# Shaping a minibinder against a bacterial ABM domain

The target is a bacterial protein containing an ABM domain. The binding site spans a helical stretch and a neighbouring strand, where hydrophobic side chains lie among several arginines.

Target sequence: MILVTGSAIARQDSIDEVRRLSLEHVQRSRAEPGCISHAVHVDCENPLKFVFIEQWADRAALLAHFAVPASRGFARALQALVSEPTTLEVYDAARMTGL

The starting design is a minibinder of 70 residues: QEEEEFLDKYVRIFAIIALESLREGEMTEEEAKKLVKDFASDYGPDDREYARKIFEEVFEKYKEIRRRSQ

The two are predicted to dock like this:
Amino acid sequence: MILVTGSAIARQDSIDEVRRLSLEHVQRSRAEPGCISHAVHVDCENPLKFVFIEQWADRAALLAHFAVPASRGFARALQALVSEPTTLEVYDAARMTGL
Amino acid sequence: QEEEEFLDKYVRIFAIIALESLREGEMTEEEAKKLVKDFASDYGPDDREYARKIFEEVFEKYKEIRRRSQ
Repeated sequence: MILVTGSAIARQDSIDEVRRLSLEHVQRSRAEPGCISHAVHVDCENPLKFVFIEQWADRAALLAHFAVPASRGFARALQALVSEPTTLEVYDAARMTGL
Repeated sequence: QEEEEFLDKYVRIFAIIALESLREGEMTEEEAKKLVKDFASDYGPDDREYARKIFEEVFEKYKEIRRRSQ
């Protein structure tokens, strides 16, 4: 299982557009093969900070997700709306306790 | 300049994930090359060539690391 975390810190004047684009992105991503979950959250201590938490069945599913033109278009559009570079971290992860 | 930083970041992440799949035996080298080609196909000619160079750089580092660890 692949865990992905990401962040985007919106400029003050871009909050609504970042929210809209982020919701469209995560909702579309949930329909992709191998997407276990994809959600976006607002940081309670920084209302400009959008945090993405994703789970993918395997590396192939995540690679296919990165290759989707709409996903790359979302990432490119965010560059114009943030006050600093976005972050993305990828982990090979397993549930330690099982179910 | 910002486009180059964006491209560099995502291409490197993609390359690292593909190389881990090779290391784990989840795909063949030919399958990985095809994924890289498909990923790059949506870029313009200059960006596609830049992405290919990054993939080659990361792939060569992977081969070198494996030789040293054996």

Every structure and effect described here is a computational prediction, assessed at the interface rather than measured. Each trial mutates the parent sequence, meaning the best design so far. Residues numbered 43 or lower below belong to the binder, and those numbered 58 or higher belong to the target.

## The surface around the target's Leu63

Trial 1 puts leucine in place of Met27 and methionine in place of Leu35, and predicted binding is essentially unchanged. Position 27, in a loop, only grazes the target's Leu63 with either side chain. Position 35, in the second helix, rests against Leu63 both before and after. These similarly sized hydrophobic residues seem to do the same job, and the parent sequence stays.

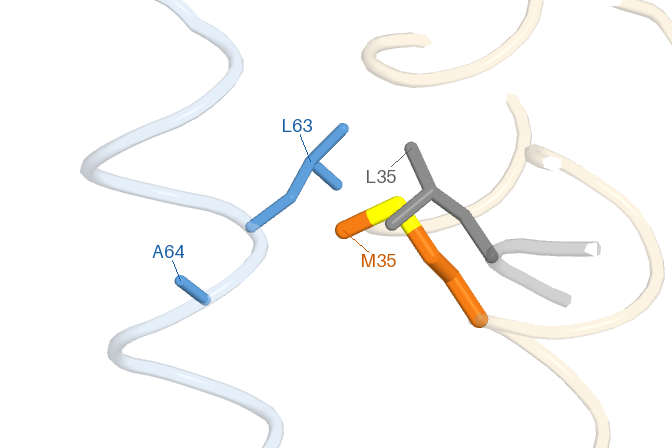
Methionine in place of Leu35 beside the target's Leu63 and Ala64, with the old side chain gray, the new one orange and target residues blue. Each close-up shows one of several predicted models, with close polar atoms joined by dashes; some don't hold up in repeat predictions, and the text doesn't count them.

In trial 2, histidine in place of Phe14 and leucine in place of Ala18 are predicted to impair binding. Both lie in the first helix, where Phe14 covers the target's Leu63 and Phe66 and Ala18 meets Leu63. The mutant cannot be placed reliably on the target, so its contacts are unknown. A polar imidazole may suit this greasy patch poorly, but the trial cannot separate the two mutations.

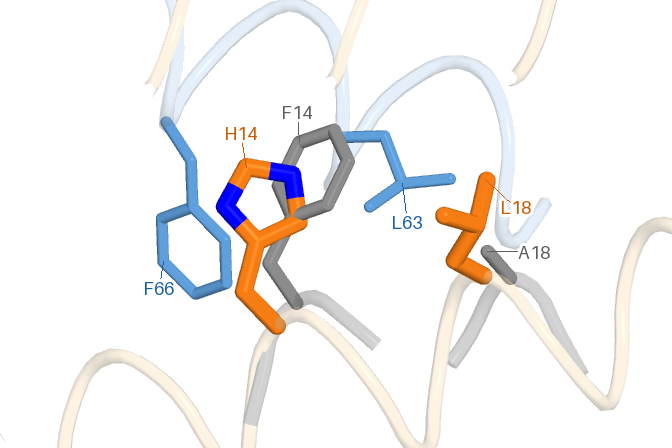
Histidine in place of Phe14 and leucine in place of Ala18, with the target's Leu63 and Phe66.

Trial 3 tries leucine in place of Phe6 and phenylalanine in place of Leu35, with little effect on predicted binding. Leu6, early in the first helix, keeps the ring's contacts with the target's Ala75, Arg76 and Gln79, while Phe35 reaches Ala64 as well as Leu63. The binder's Asp42 gains a salt bridge to Arg76 but stops packing against Arg72. Both positions appear to accept aromatic or aliphatic bulk; neither mutation is kept.

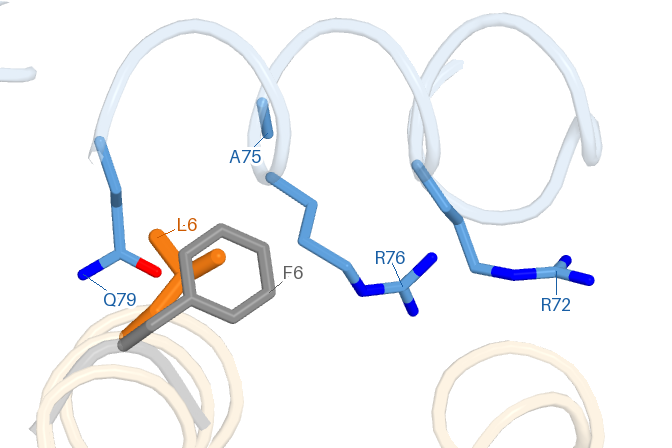
Leucine in place of Phe6, with the target's Arg72, Ala75, Arg76 and Gln79.

## The flanks: Arg59, the strand and Arg76

With alanine in place of Glu20 and serine in place of Glu24, trial 4 is predicted to impair binding. In the parent sequence, Glu20 lies against the target's Arg59 and Glu24 brushes it, both from the first helix. The mutant's pose is uncertain. Removing negative charge and side-chain length beside an arginine could plausibly cost both attraction and packing.

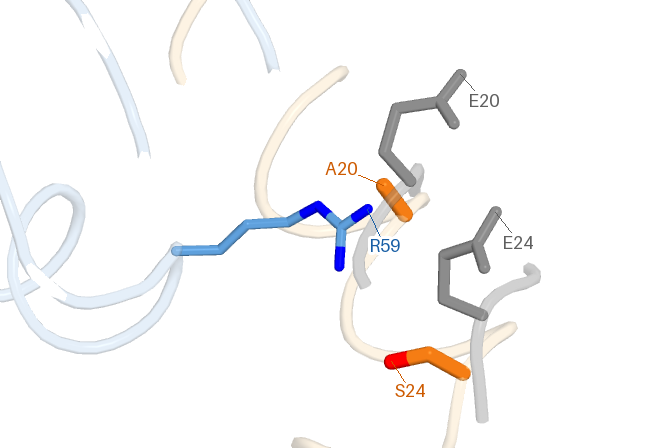
Alanine in place of Glu20 and serine in place of Glu24, with the target's Arg59.

Trial 5 introduces phenylalanine in place of Ile13 and alanine in place of Glu26, which are predicted to impair binding severely. Ile13, in the first helix, contacts Leu88 on the target's strand, and Glu26 reaches from the loop to form a salt bridge with Arg59. No dependable pose emerges. Alanine cannot make that bridge, and a ring may crowd the strand; either could explain the loss.

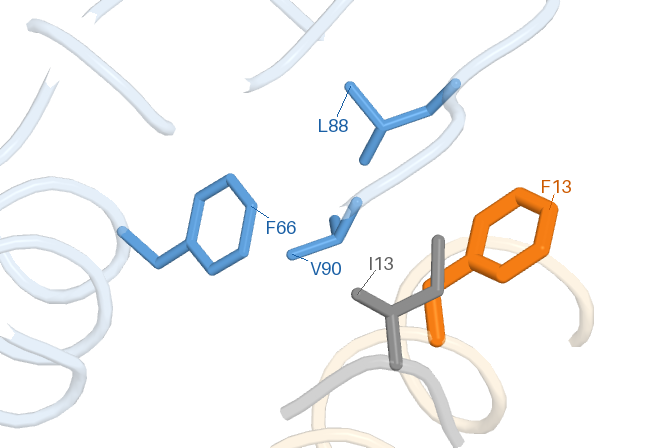
Phenylalanine in place of Ile13, with the target's Phe66, Leu88 and Val90.

Proline in place of Phe6 and aspartate in place of Glu20, in trial 6, are predicted to impair binding. The original residues pack at opposite ends of the site, against the Ala75 region and Arg59, and the model cannot settle where the mutant sits. Proline lacks the backbone NH that a helix uses for hydrogen bonding, while aspartate keeps glutamate's charge with less reach. Either might loosen the first helix's fit.

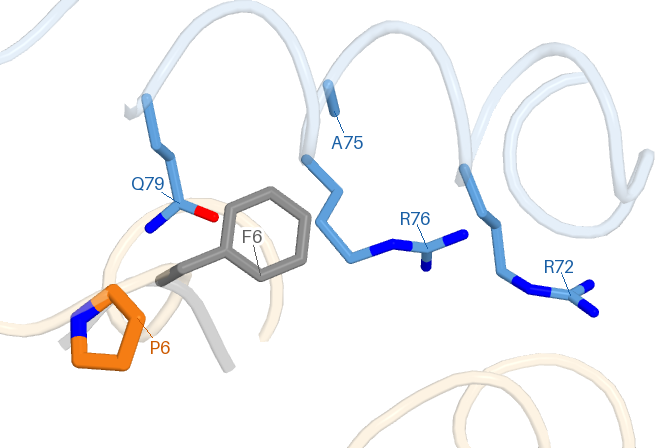
Proline in place of Phe6, with the target's Arg72, Ala75, Arg76 and Gln79.

Trial 7 pairs alanine in place of Phe6 with isoleucine in place of Phe39, and this is predicted to impair binding. Phe39, in the second helix, spans the target's Phe66, Ala67 and Arg72. The mutant's placement is unreliable, but shrinking both rings probably leaves less target surface covered. Since leucine is tolerated at position 6, any need there seems to be for bulk rather than aromaticity.

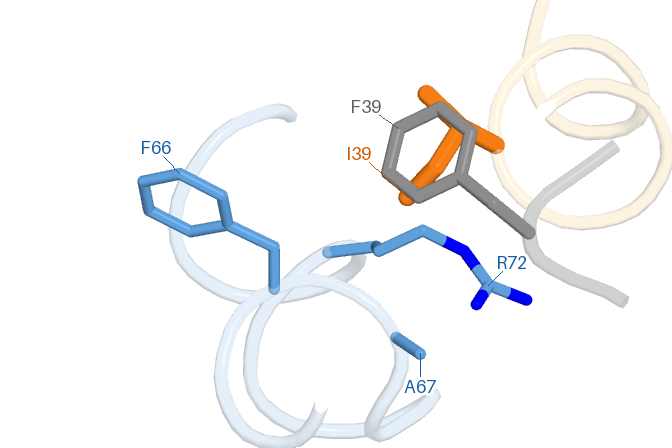
Isoleucine in place of Phe39, with the target's Phe66, Ala67 and Arg72.

For trial 8, tyrosine in place of Ile13 and glutamine in place of Glu26 are predicted to impair binding sharply. Again there is no trustworthy pose to compare with the parent's Leu88 contact and Arg59 salt bridge. Glutamine has glutamate's shape without its charge, so this trial, like trial 5, both adds a ring and removes an acid. The two explanations remain entangled.

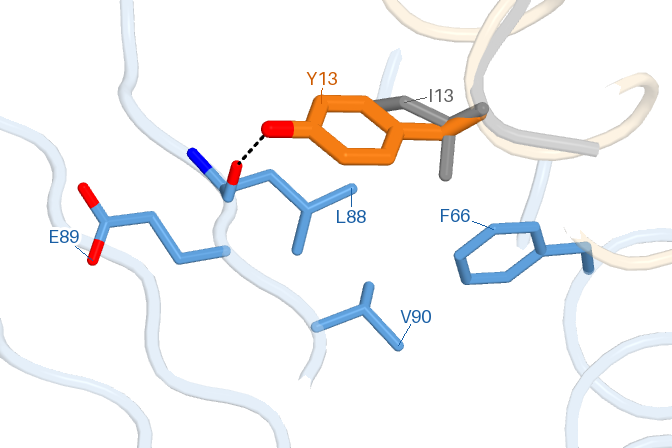
Tyrosine in place of Ile13, with the target's Phe66, Leu88, Glu89 and Val90.

Trial 9 places tyrosine in place of Ile17 and leucine in place of Ser21, a combination predicted to impair binding greatly. From the first helix, Ile17 nestles among the target's Arg59, Leu62, Leu63, Phe66 and Val90, and Ser21 sits against Arg59 a turn later. The mutant's position is unresolved. Enlarging both side chains may hold the helix away from a surface it otherwise fits closely.

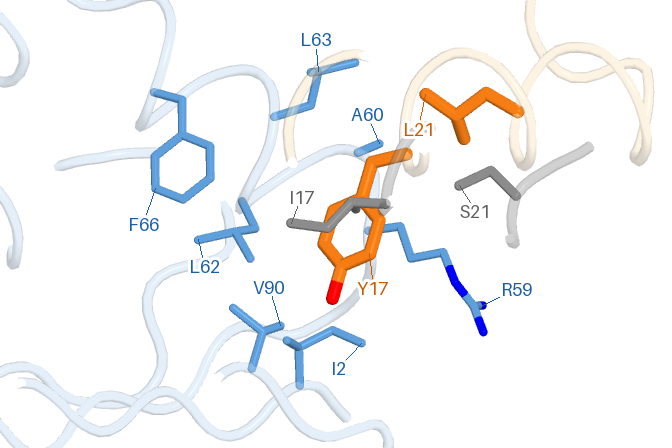
Tyrosine in place of Ile17 and leucine in place of Ser21, with target residues including Arg59, Leu62, Leu63, Phe66 and Val90.

## Around Arg72 and along the first helix

In trial 10, aspartate in place of Leu7 and threonine in place of Asp42 are predicted to improve binding. Position 7, in the first helix, has no consistent target contact before or after. At the end of the second helix, Thr42 gives up aspartate's salt bridge to the target's Arg72 but still packs against it and adds Ala67. The binder's neighbouring Tyr43 gains a hydrogen bond to Arg72. This rearrangement may outweigh the lost bridge, though neither mutation is tested alone. Both enter the parent sequence.

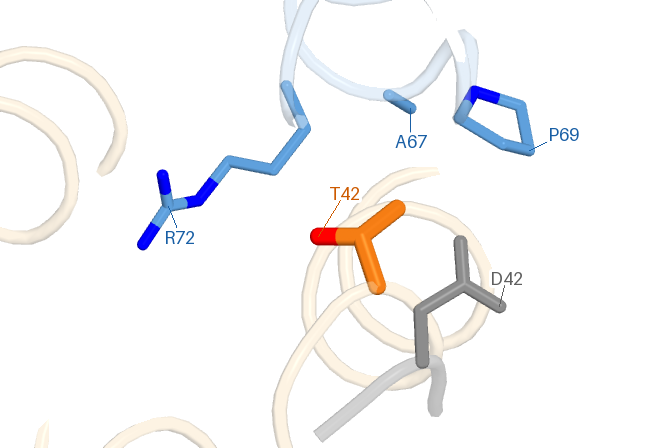
Threonine in place of Asp42, with the target's Ala67, Pro69 and Arg72.

Trial 11 brings methionine in place of Tyr10 and alanine in place of Ser21, and is predicted to improve binding substantially. Tyr10, in the first helix, now rests on the target's Leu88; Met10 keeps that contact and also reaches Phe66. Ala21 meets Arg59 just as serine does. Flexible methionine may fit better between the target's helix and strand, while alanine favors a helical backbone and stays small. The gain belongs to the pair, and both are carried forward.

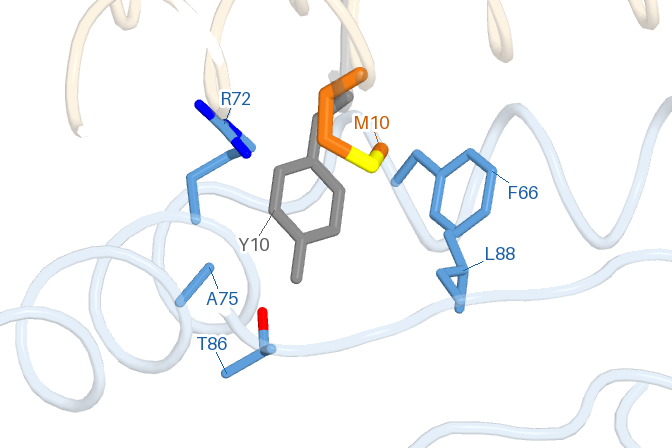
Methionine in place of Tyr10, with the target's Phe66, Arg72, Ala75, Thr86 and Leu88.

Phenylalanine in place of Asp7 and glycine in place of Ala21 make up trial 12, which is predicted to impair binding heavily. Asp7 lightly touches the target's Arg72 and Gln79, whereas Phe7 finds no steady partner. Gly21 retains only a faint contact with Arg59. Elsewhere, the binder's Met27 shifts from Leu63 to Arg59, Leu35 picks up Ala60, and Phe39 and Thr42 lose interactions with Arg72. These scattered changes suggest a shifted binder, perhaps because glycine destabilizes the helix or an acid near the arginines is missed.

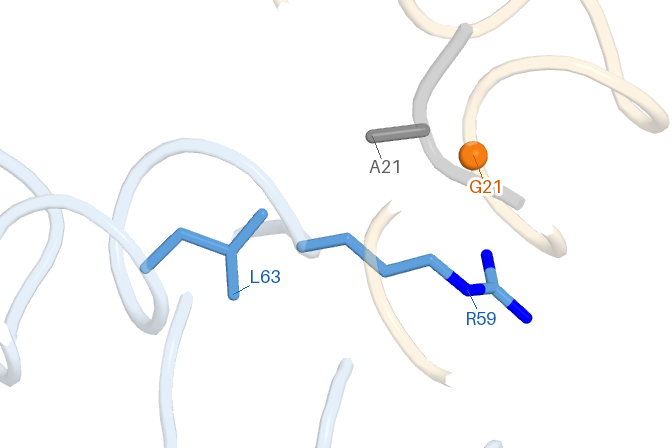
Glycine in place of Ala21, with the target's Arg59 and Leu63.

## The hydrophobic centre and the second helix

Trial 13 tests leucine in place of Ile17 and valine in place of Ala18; together they are predicted to impair binding markedly. Leu17 keeps the target's Arg59 and Leu63 and gains Leu62 and Phe66, but loses Val90. Val18 presses on Leu63, which alanine now only skims. The contacts alone do not explain so large a loss. Isoleucine's particular shape may matter, or valine's branching close to the backbone may sit badly in the helix.

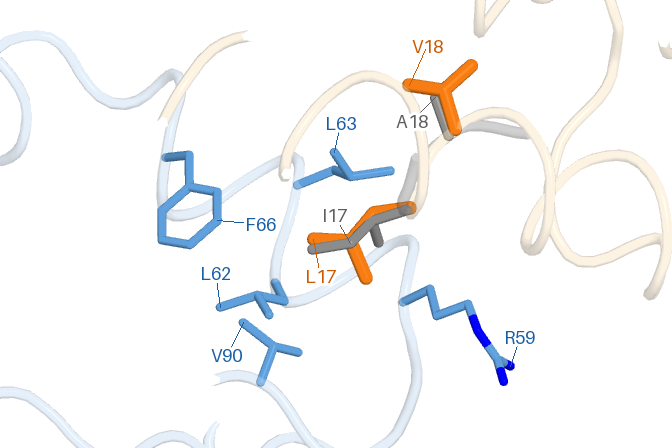
Leucine in place of Ile17 and valine in place of Ala18, with the target's Arg59, Leu62, Leu63, Phe66 and Val90.

With glutamine in place of Ile13 and leucine in place of Phe14, trial 14 is predicted to impair binding severely. Ile13 lightly touches the target's Phe66, Leu88 and Val90, and Gln13 only the latter two. Leu14 still meets Leu63 and Phe66, but the binder's Met10 loses Phe66 and Thr42 loses a backbone hydrogen bond with Arg76. A polar amide beside hydrophobic residues, together with a smaller side chain at 14, probably leaves the centre less well filled.

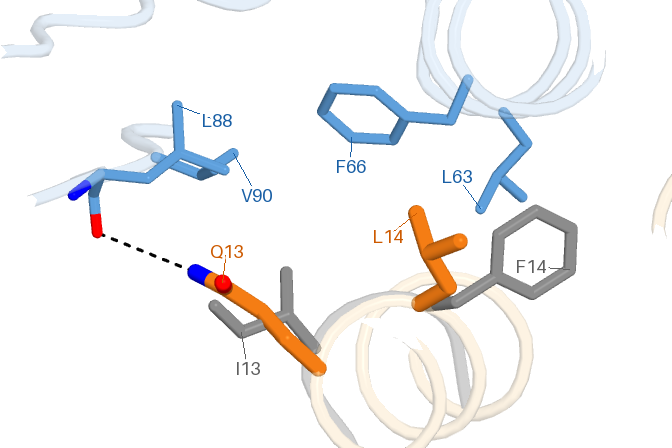
Glutamine in place of Ile13 and leucine in place of Phe14, with the target's Leu63, Phe66, Leu88 and Val90.

Trial 15 combines leucine in place of Phe39 with phenylalanine in place of Tyr43, and is predicted to impair binding greatly. Leu39 holds the target's Phe66 and Ala67 but no longer reaches Arg72. Phe43, in the loop after the second helix, still lies against Arg72 but lacks the hydroxyl to hydrogen-bond with it. The binder's Phe14 and Met27 also slip off Leu63, and Thr42 loses its bond with Arg76. As in trial 7, the loss accompanies removal of the ring at 39, suggesting that its broad face matters.

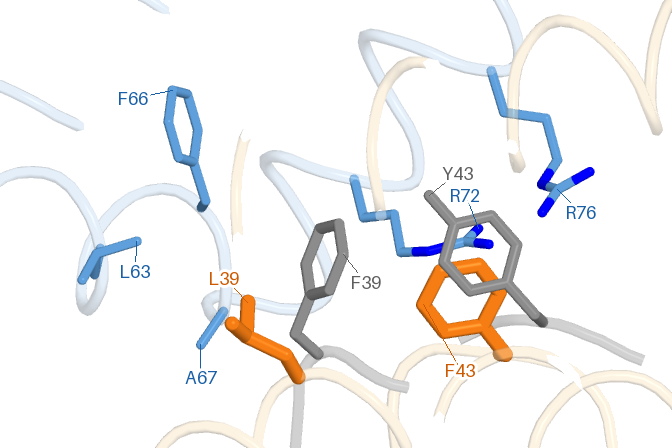
Leucine in place of Phe39 and phenylalanine in place of Tyr43, with the target's Leu63, Phe66, Ala67, Arg72 and Arg76.

In trial 16, leucine in place of Ala18 and leucine in place of Tyr43 are predicted to improve binding. Leu18 turns a glancing contact with the target's Leu63 into real packing, although the binder's Met27 loses Leu63. Leu43 gives up the hydrogen bond to Arg72 and merely brushes Arg72 and Arg76, while the binder's Glu3 gains packing and a salt bridge with Arg76. Both mutations join the parent sequence.

Tyr43's hydrogen bond thus looks dispensable, which points toward position 39 in trial 15. Likewise, Leu18 is acceptable here, casting suspicion on His14 in trial 2, although the parent sequence has since changed.

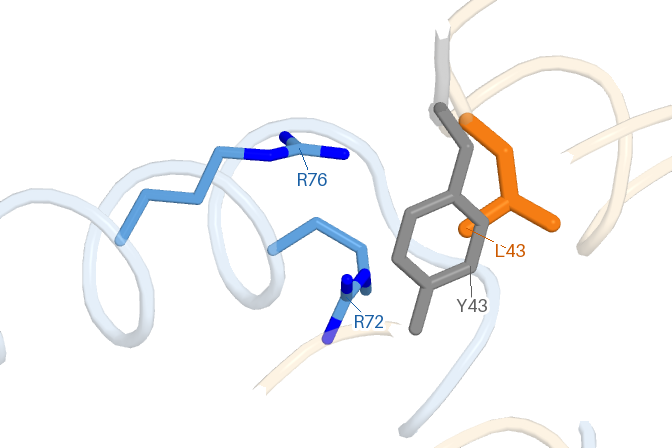
Leucine in place of Tyr43, with the target's Arg72 and Arg76.

Methionine in place of Phe14 and methionine in place of Leu35, in trial 17, are predicted to impair binding. Met14 still touches the target's Leu63 and Phe66, and Met35 keeps Leu63 while trading Ala64 for Ala67. The binder's Glu26 gains contact with Asp58, but Met10 loses Leu88 and Phe39 loses Phe66. Because Met35 is tolerated in trial 1, the likelier cause is the missing ring at 14, which may brace the surrounding packing.

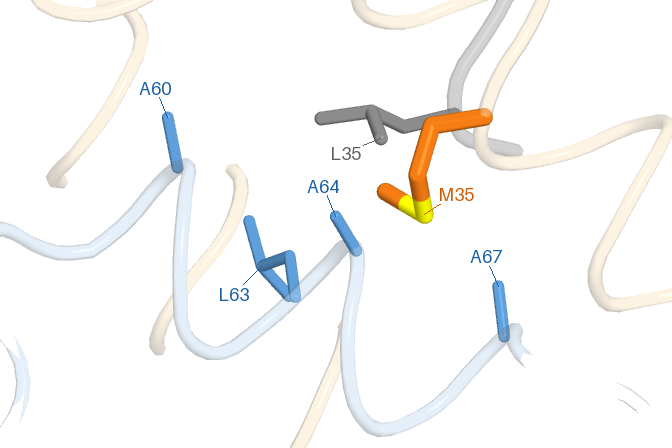
Methionine in place of Leu35, with the target's Ala60, Leu63, Ala64 and Ala67.

## The polar edges

Trial 18 uses arginine in place of Glu24 and aspartate in place of Glu26, leaving predicted binding about the same. Arg24 brings positive charge near the target's Arg59, which Glu24 only grazes. Asp26 keeps the salt bridge to Arg59 but loses glutamate's packing and hydrogen bond to that residue's backbone; it also avoids the close approach to the like-charged Asp58. Gains and losses may cancel, and the parent sequence is retained.

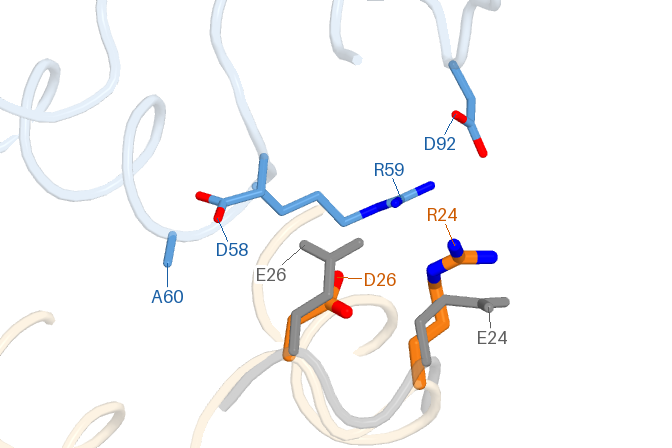
Arginine in place of Glu24 and aspartate in place of Glu26, with the target's Asp58, Arg59, Ala60 and Asp92.

In trial 19, arginine in place of Lys9 and methionine in place of Leu35 make no appreciable difference to predicted binding. From the first helix, Arg9 preserves lysine's hydrogen bond to the backbone of the target's Thr86 and adds bonding to its side chain. Met35 matches leucine's contacts with Leu63 and Ala64, while the binder's Glu3 stops packing against Arg76. An exposed hydrogen bond competes with water, which may be why it adds little. These mutations are not adopted.

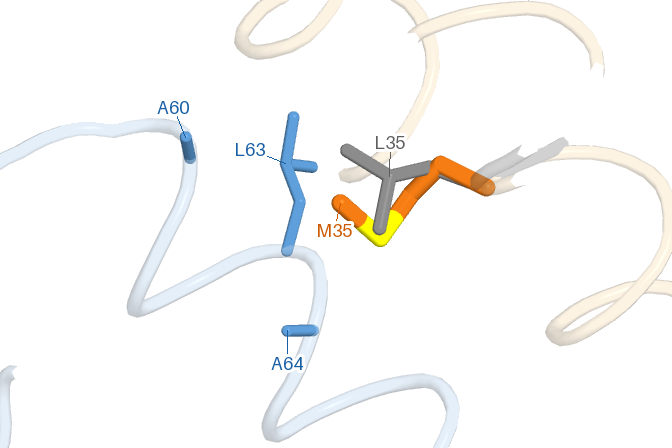
Methionine in place of Leu35, with the target's Ala60, Leu63 and Ala64.

## The whole interface

The best design is the one from trial 16: QEEEEFDDKMVRIFAIILLEALREGEMTEEEAKKLVKDFASTLGPDDREYARKIFEEVFEKYKEIRRRSQ

It carries Asp7, Met10, Leu18, Ala21, Thr42 and Leu43. It is predicted to bind far better than the starting design, and its interface is modelled with confidence.

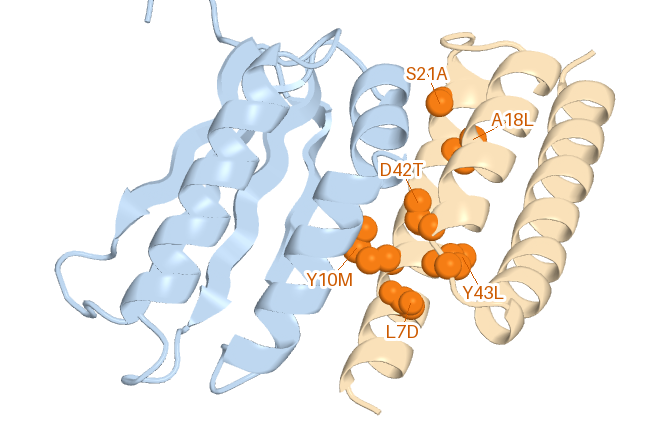
The final complex, with the target pale blue, the binder pale orange and side chains that differ from the start as orange spheres.

The predictions favor a closely fitted hydrophobic centre over the target's Leu63, Phe66, Leu88 and Val90. On the binder, that means flexible methionine at 10, phenylalanine at 14 and 39, isoleucine at 13 and 17, and leucine at 18, with small alanine at 21 against Arg59. Positions 6 and 35 are more forgiving, accepting different sizeable hydrophobic side chains.

Around that centre, the models favor acids facing the target's arginines: Glu3 with Arg76, Asp7 with Arg72 and Arg76 in the final complex, and glutamate or aspartate at 26 with Arg59. Glu20 also packs against Arg59, Thr42 hydrogen-bonds with Arg72 and Arg76, and lysine or arginine at 9 reaches Thr86.

Since every mutation is tested in a pair, the cautions are inferences. The predictions argue against rings or a polar amide at 13, reshaping 17, removing the rings at 14 or 39, shortening 20, neutralizing 26, proline or alanine at 6, and glycine or a bulky residue at 21.